The site on bleomycin resistance protein poses a mixed chemical problem. One helix presents acidic and basic side chains beside a small hydrophobic patch, while another ends in small residues with accessible backbone. An antibody Fv spanning both must accommodate charge, nonpolar surface and main-chain hydrogen bonding together. All structures and binding effects described here are computed, not observed.

Target sequence: MMRRAFPVIYTRDVERAVDFYAGLLGFEEQYRFPAHGEAGYVGLRRDQADLGIVHESSPQQMIGATMGDGPRFELFVYVDDVDASIESMRTAGVTVLRAADDMPWGERVASVSDPDGNPVTLAAPTAASLP

Starting Fv: VH: QVQLQESGAELVRPGASVKLSCKASGYTFTSATMNWVKQRPGQGLEWIGNIFPGDGETNYNQKFKDKATLTVDKSSNTAYIQLSSPTSEDSAVYYCTRGQNGRSYWGQGTTLTVSA VL: DIQLTQSPALMSASPGEKVTMTCSASSSVDLLYWYQQKPRSSPKPWIYLASRLASGVPARFSGSGSGTSYSLTISSMEAEDAATYYCQQITGSLITFGGGTKLELK

Backbone model:
Amino acid sequence: MMRRAFPVIYTRDVERAVDFYAGLLGFEEQYRFPAHGEAGYVGLRRDQADLGIVHESSPQQMIGATMGDGPRFELFVYVDDVDASIESMRTAGVTVLRAADDMPWGERVASVSDPDGNPVTLAAPTAASLP
Amino acid sequence: QVQLQESGAELVRPGASVKLSCKASGYTFTSATMNWVKQRPGQGLEWIGNIFPGDGETNYNQKFKDKATLTVDKSSNTAYIQLSSPTSEDSAVYYCTRGQNGRSYWGQGTTLTVSA
Amino acid sequence: DIQLTQSPALMSASPGEKVTMTCSASSSVDLLYWYQQKPRSSPKPWIYLASRLASGVPARFSGSGSGTSYSLTISSMEAEDAATYYCQQITGSLITFGGGTKLELK
Repeated sequence: MMRRAFPVIYTRDVERAVDFYAGLLGFEEQYRFPAHGEAGYVGLRRDQADLGIVHESSPQQMIGATMGDGPRFELFVYVDDVDASIESMRTAGVTVLRAADDMPWGERVASVSDPDGNPVTLAAPTAASLP
Repeated sequence: QVQLQESGAELVRPGASVKLSCKASGYTFTSATMNWVKQRPGQGLEWIGNIFPGDGETNYNQKFKDKATLTVDKSSNTAYIQLSSPTSEDSAVYYCTRGQNGRSYWGQGTTLTVSA
Repeated sequence: DIQLTQSPALMSASPGEKVTMTCSASSSVDLLYWYQQKPRSSPKPWIYLASRLASGVPARFSGSGSGTSYSLTISSMEAEDAATYYCQQITGSLITFGGGTKLELK
């Protein structure tokens, strides 16, 4: 029986990835390893969603993986206000990949880059689609 | 690795326009907003405004809207602040500062002295 | 615009004492930062994103808070911690600084 699943991202710099996901996107740190000093792995959670952060040397050592050429997935993160979030993140030096725009399915979305170039889409319902 | 190198100290007469510079390295210059901060002797920090080098968009503290003009030169990775009609109230240290994915980086500061 | 009020404006602590200073915002802020500044020096990034320590900052420092209320804590005062501490916020494209808390060694 499967219990739960969650993504683990590979990063060049664990603390910079944690800055982005915890500091800017509001994920909460649940644990880290090692507990002191520079972490090689950090577990994060936002609401019921878990996200793992691991240094990219780990998949190289564990499974012989080399890092990919570009995005094959994105993370979709719901926020209270897409426009406000993206502007604050831009001021804090986050790269914006796509400005906020209303999508045909009733959401306002914008996309940013994490420190490793992974796309992250911020979304909220549009005013017209709210109950 | 982000480095911000500001121009040297300036001494100017009242009314003589002055332009201070901040040369950036260690990151993609067009990817992050550059901010300017003023600090008078013995006083706190005041945000002047910022500029996004990618498109030149600026935002100003209303206090400085008629005093400061922010520009960039993308070919030299340099940000500028120009102060119009300087008075003794403009004598201060001017810092350039930027973020990178939530971290903050500061130049060393440029001292401007406006003589009486 | 969002105003930041730091309290107290001036405080003293003896070596070993716990120090807590606050930064209050007039409305909720998105991102909060702390800077340490010593005389004749530029401000140094100290705590970023409310709670994350900048490089080289001793582990005795911590930051906490959200929304309109933030604090910086030193678990055990040391002589080198005497400085002025400023908070700063980012909300949208705008930045505001607090007035500072001057911490002196008693």

Numbering runs sequentially along each chain, not by an antibody convention. At the start, the third heavy-chain binding loop, CDR-H3, pairs with the backbone of target Ala92 and Gly93, while light-chain loops touch both helices. Each trial modifies the current lead, the best design so far.

## Trial 1: Heavy-chain 101

After heavy-chain Asn101Val, the Fv is predicted to hold the target more loosely than the current lead does. Valine keeps the backbone hydrogen bonds to target Ala92 and Gly93, still touches Pro115 and adds Phe20, while heavy-chain Tyr105 loses its hydrogen bond to target Arg16. The extra nonpolar contact brings no net benefit, and asparagine stays.

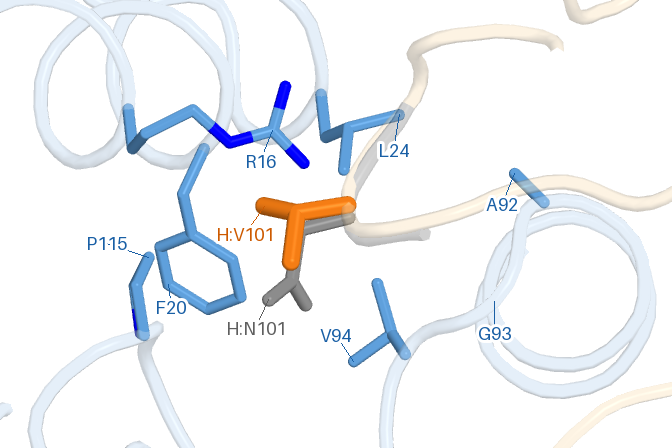
Heavy-chain Asn101Val near target Phe20, Ala92, Gly93 and Pro115, with the old side chain gray, the new one orange and target residues blue. The close-ups each come from a single predicted structure, whose polar contacts are dashed; the text counts only contacts that most of the models share.

## Trial 2: Swaps on both chains

As a variant of the current lead, heavy-chain Phe52Tyr and Gly102Met with light-chain Arg52Thr is a weaker predicted binder. Previously, the phenylalanine touched target Arg90, the glycine hydrogen-bonded to the Ala92 backbone, and the arginine formed salt bridges with target Glu15 and Asp19. The variant cannot be placed reliably, so lost charge pairing is only one possible cause. All three swaps are dropped.

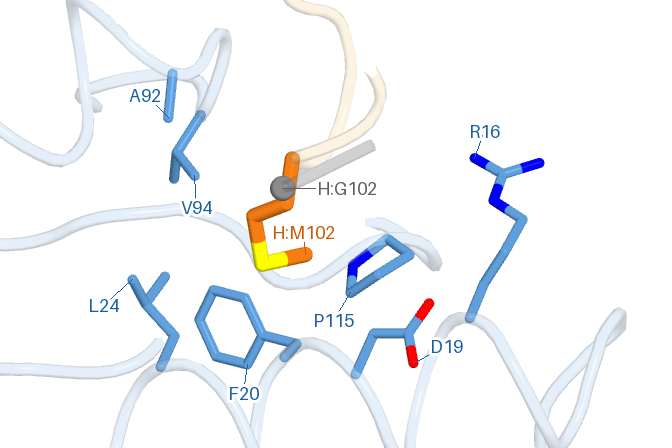
Heavy-chain Gly102Met near target Asp19, Phe20, Leu24 and Ala92.

## Trial 3: Light-chain 30, 31 and 90

The computed outcome of light-chain Asp30Glu, Leu31Val and Ile90Val is a large loss of binding. In the current lead, these positions respectively hydrogen-bond to target Ser88, touch Leu24, and cover Ser88, Thr91 and Ala92. No dependable structure emerges for the variant. Shortening two hydrophobic side chains may leave gaps, but the longer acid could also contribute, and none is kept.

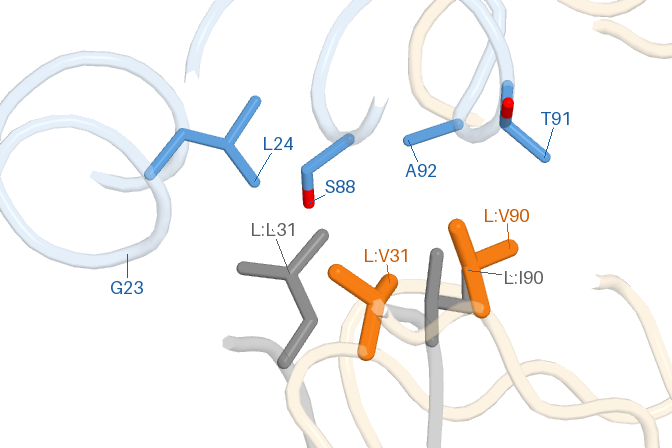
Light-chain Ile90Val and Leu31Val near target Leu24, Ser88, Thr91 and Ala92.

## Trial 4: Heavy-chain 102

If heavy-chain Gly102Asn is tested, it is expected to come out far behind the current lead. Glycine bonds backbone to backbone with target Ala92, whereas the variant's binding geometry is uncertain. Glycine fits tight spaces and adopts backbone angles that other residues resist, and either property may matter here. It remains in place.

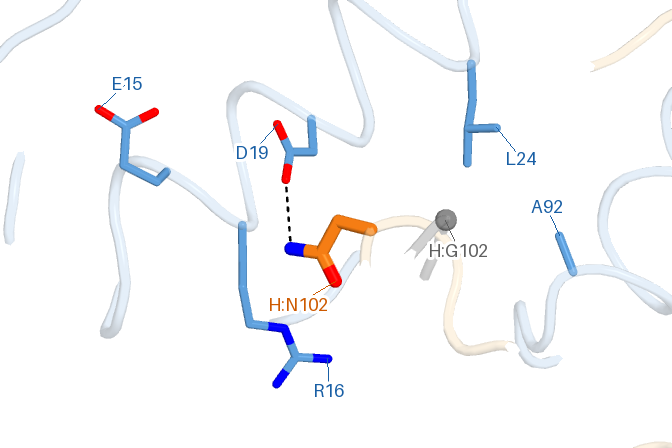
Heavy-chain Gly102Asn near target Arg16, Asp19, Leu24 and Ala92.

## Trial 5: Heavy-chain 99 and 100

Heavy-chain Gly99Leu with Gln100Glu is, by prediction, probably a better binder. Glycine only grazed the target, but leucine rests against its Ala92. Glutamate gives up glutamine's backbone hydrogen bond to that residue and makes little contact. Elsewhere, heavy-chain Thr33 gains packing and a hydrogen bond with target Thr91, while light-chain Ile90 leaves target Ser88.

Better coverage of the helix end plausibly outweighs the losses, though neither swap can be credited alone. Both enter the current lead.

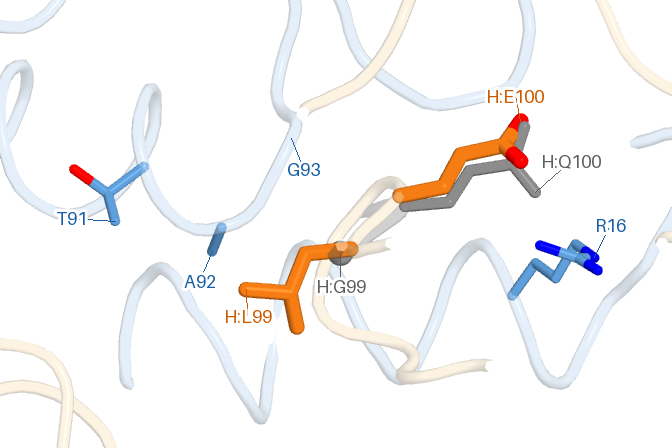
Heavy-chain Gly99Leu and Gln100Glu near target Arg16, Thr91, Ala92 and Gly93.

## Trial 6: Heavy-chain 105

Modelled binding by the heavy-chain Tyr105Phe variant resembles that of the current lead. Removing the hydroxyl eliminates the hydrogen bond to target Arg16 and leaves no persistent contact. That bond seems to contribute little, perhaps because water can replace it, so its loss is an unlikely explanation for trial 1. Tyrosine stays.

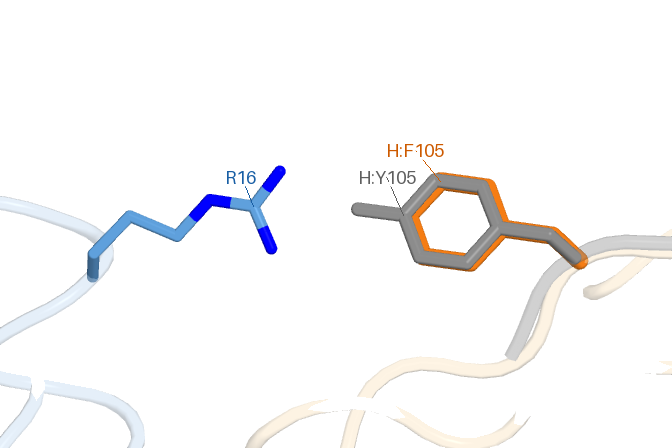
Heavy-chain Tyr105Phe beside target Arg16.

## Trial 7: Light-chain 49

After light-chain Leu49Lys, the predicted grip on the target is looser than the current lead's. Leucine lies against target Asp19, Gly23 and Leu24. Lysine keeps only the last two and forms no salt bridge with the aspartate. Bridges do appear elsewhere, from heavy-chain Glu100 to target Arg16 and from light-chain Arg52 to target Glu29, but Arg52 loses its hydrogen bond to the target Glu15 backbone. This patch appears to prefer nonpolar cover, and leucine is retained.

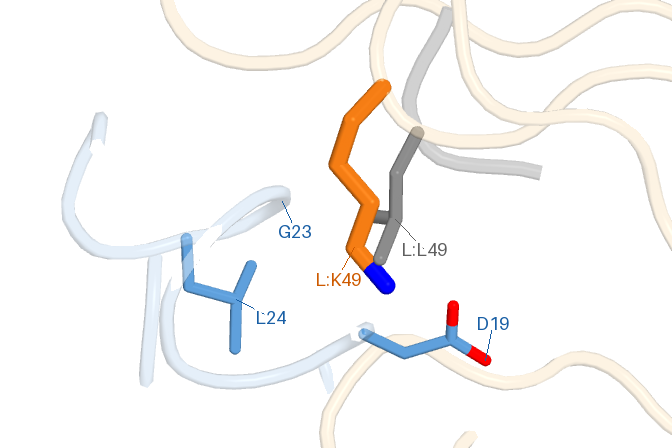
Light-chain Leu49Lys near target Asp19, Gly23 and Leu24.

## Trial 8: Light-chain 30 and 91

With light-chain Asp30Ser and Thr91Ile, the variant is a weaker predicted binder than the current lead. Serine preserves the hydrogen bond to target Ser88, which isoleucine, like the threonine before it, only brushes. These local contacts do not explain the decline, although heavy-chain Thr33 also loses its hold on target Thr91. Neither swap is adopted.

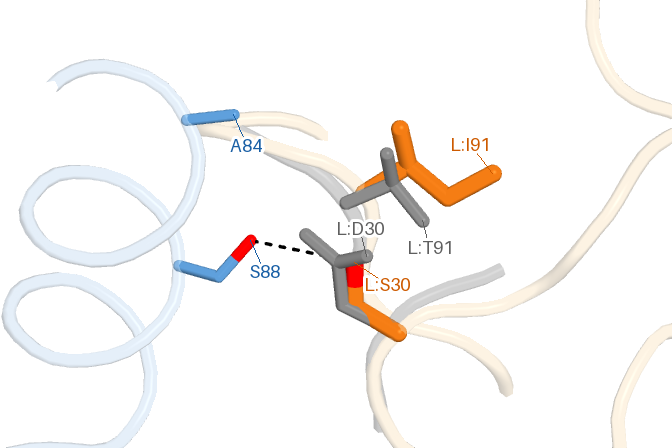
Light-chain Asp30Ser and Thr91Ile near target Ala84 and Ser88.

## Trial 9: A threonine and two arginines

For heavy-chain Thr33Ser and Arg103Phe with light-chain Arg52Thr, the computed outcome is a large loss of engagement. Heavy-chain Thr33 contacted target Thr91, both arginines paired with target Asp19, and the light-chain arginine also paired with target Glu15. The variant has no trustworthy placement, but removing two positive charges from an acidic patch is a plausible cause. The set is discarded.

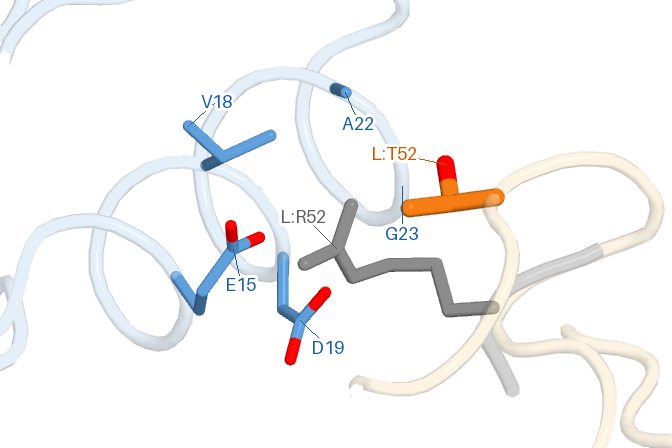
Light-chain Arg52Thr near target Glu15, Val18 and Asp19.

## Trial 10: Light-chain 52

Tested alone, light-chain Arg52Val is expected to fall behind the current lead. Arginine reaches target Glu15, Val18 and Asp19, whereas valine touches only Ala22. Added packing elsewhere does not appear to repay the lost salt bridges and hydrogen bond. The long, positive side chain seems useful despite the like charge of nearby target Arg32, and it stays.

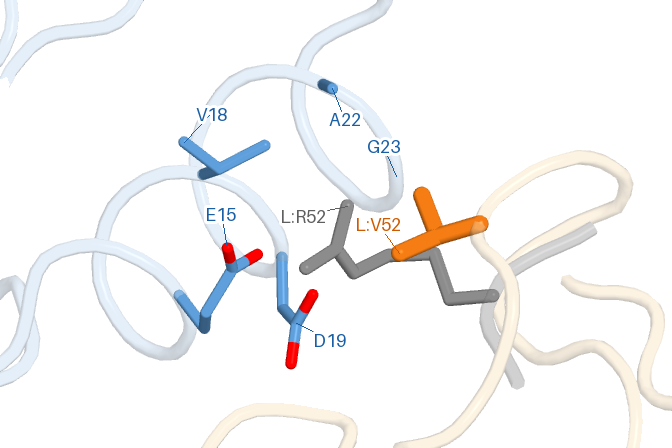
Light-chain Arg52Val near target Glu15, Val18, Asp19 and Ala22.

## Trial 11: Three nonpolar positions

Heavy-chain Leu99Met with light-chain Leu31Ile and Ile95Val is modelled as probably a worse binder. Methionine still meets target Ala92, and isoleucine keeps target Leu24 while adding Ser88. The shorter valine, however, nearly loses contact with target Thr91. That gap could explain the result, though the swaps are not separated, and none goes forward.

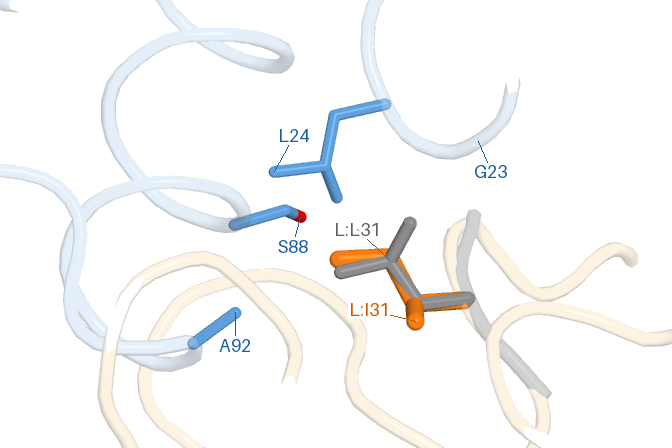
Light-chain Leu31Ile near target Gly23, Leu24, Ser88 and Ala92.

## Trial 12: Heavy-chain 32, 33 and 52

Predicted binding with heavy-chain Ala32Gln, Thr33Tyr and Phe52Tyr surpasses that of the current lead. Position 32 has no lasting target contact before or after. Tyrosine at 33 gives up the hydrogen bond to the target Thr91 backbone but lies against both Thr91 and Arg90, and the ring at 52 stays on target Arg90.

Aromatic rings suit arginine's flat charged group and hydrocarbon stem, so broader packing may be the benefit. The evidence supports only the combination, and all three join the current lead.

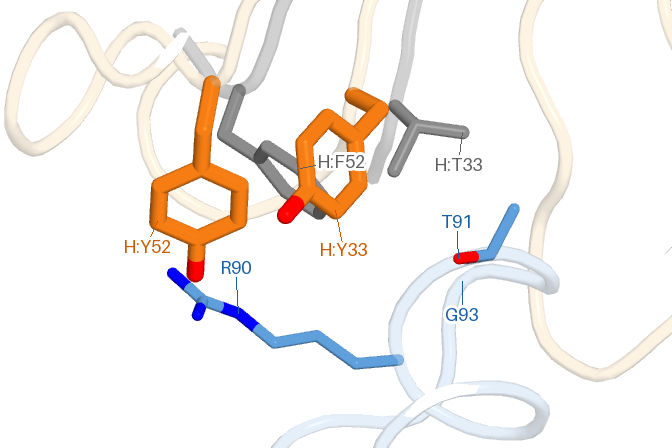
Heavy-chain Thr33Tyr and Phe52Tyr near target Arg90, Thr91 and Gly93.

## Trial 13: CDR-H3 and light-chain 52

After heavy-chain Glu100Leu and Asn101Val with light-chain Arg52Tyr, the Fv is predicted to hold on far more loosely than the current lead. The glutamate made little contact, but the asparagine bonded to the target backbone and the arginine paired with target Glu15 and Asp19. The new contacts cannot be assigned reliably. The result agrees with the earlier single swaps at the latter two positions, and the current lead stands.

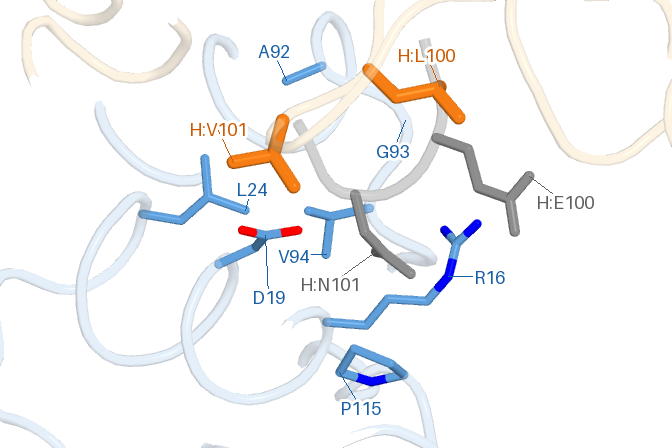
Heavy-chain Asn101Val and Glu100Leu, laid onto the earlier design's pose, near target Arg16, Ala92, Gly93 and Pro115.

## Trial 14: Heavy-chain 101 again

As a variant of the current lead, heavy-chain Asn101Lys is a much weaker predicted binder. The backbone bonds to target Ala92 and Gly93 survive, and lysine touches target Pro115. Although heavy-chain Glu100 gains a salt bridge to target Arg16, heavy-chain Tyr52 leaves target Arg90, and hydrogen bonds from heavy-chain Tyr105 and light-chain Tyr48 disappear. The longer, charged side chain may shift the wider interface. Asparagine is kept.

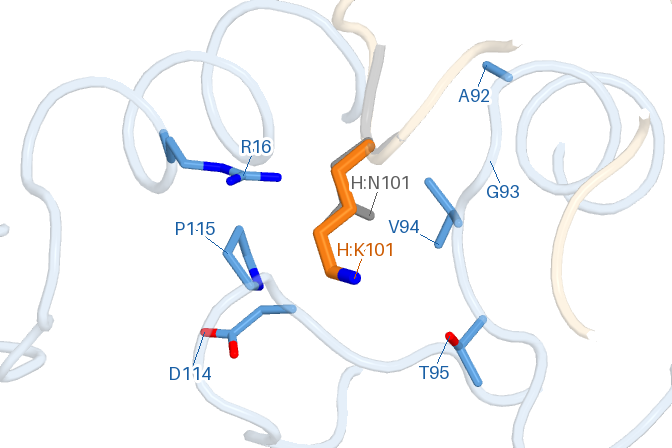
Heavy-chain Asn101Lys near target Arg16, Ala92, Gly93 and Pro115.

## Trial 15: Light-chain 31

The computed outcome of light-chain Leu31Phe is improved engagement. Leucine touched only target Leu24, while phenylalanine also reaches Ser88, Met89 and Ala92. The broad ring appears to fill space between the two helices more fully than smaller side chains can. Here the gain belongs to a single swap, which is carried forward.

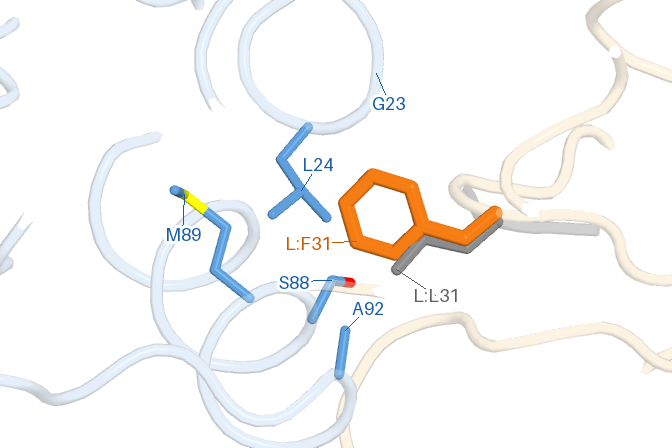
Light-chain Leu31Phe near target Leu24, Ser88, Met89 and Ala92.

## What this target wants

The best design comes from trial 15 and is predicted to bind far better than the start, with a confidently modelled interface. It carries heavy-chain Ala32Gln, Thr33Tyr, Phe52Tyr, Gly99Leu and Gln100Glu, plus light-chain Leu31Phe.

Final Fv: VH: QVQLQESGAELVRPGASVKLSCKASGYTFTSQYMNWVKQRPGQGLEWIGNIYPGDGETNYNQKFKDKATLTVDKSSNTAYIQLSSPTSEDSAVYYCTRLENGRSYWGQGTTLTVSA VL: DIQLTQSPALMSASPGEKVTMTCSASSSVDFLYWYQQKPRSSPKPWIYLASRLASGVPARFSGSGSGTSYSLTISSMEAEDAATYYCQQITGSLITFGGGTKLELK

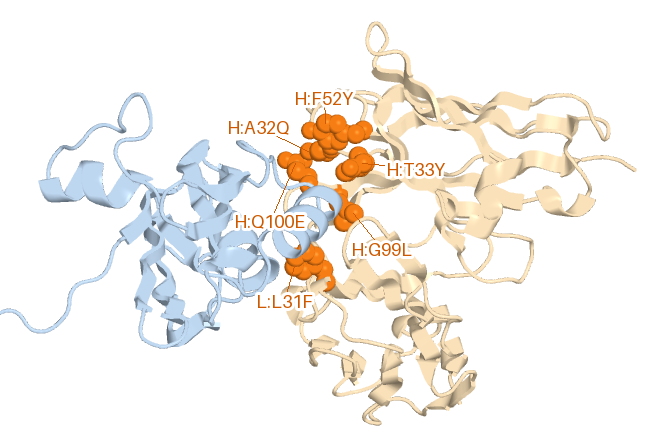
The whole final complex, with the target pale blue, the binder pale orange and side chains that differ from the start as orange spheres.

The predictions favor substantial nonpolar cover around target Leu24, Thr91 and Ala92. The clearest cases are light-chain Phe31 and Leu49, with combined swaps supporting heavy-chain Leu99 and light-chain Ile90 and Ile95. In the favored model, target Arg90 meets the rings of heavy-chain Tyr33 and Tyr52 and the acids of heavy-chain Asp55 and Glu57. The acidic patch at target Glu15 and Asp19 takes positive partners, light-chain Arg52 and heavy-chain Arg103. Against the target backbone at Ala92 and Gly93, heavy-chain Asn101 and Gly102 fare best among the residues tried.

The same predictions argue against replacing that asparagine or glycine, removing the interface arginines, shortening the hydrophobic contacts or putting lysine at light-chain 49. They also caution against judging a swap by one contact, since a hydrogen bond can vanish at little modelled cost and a new salt bridge can accompany weaker predicted binding.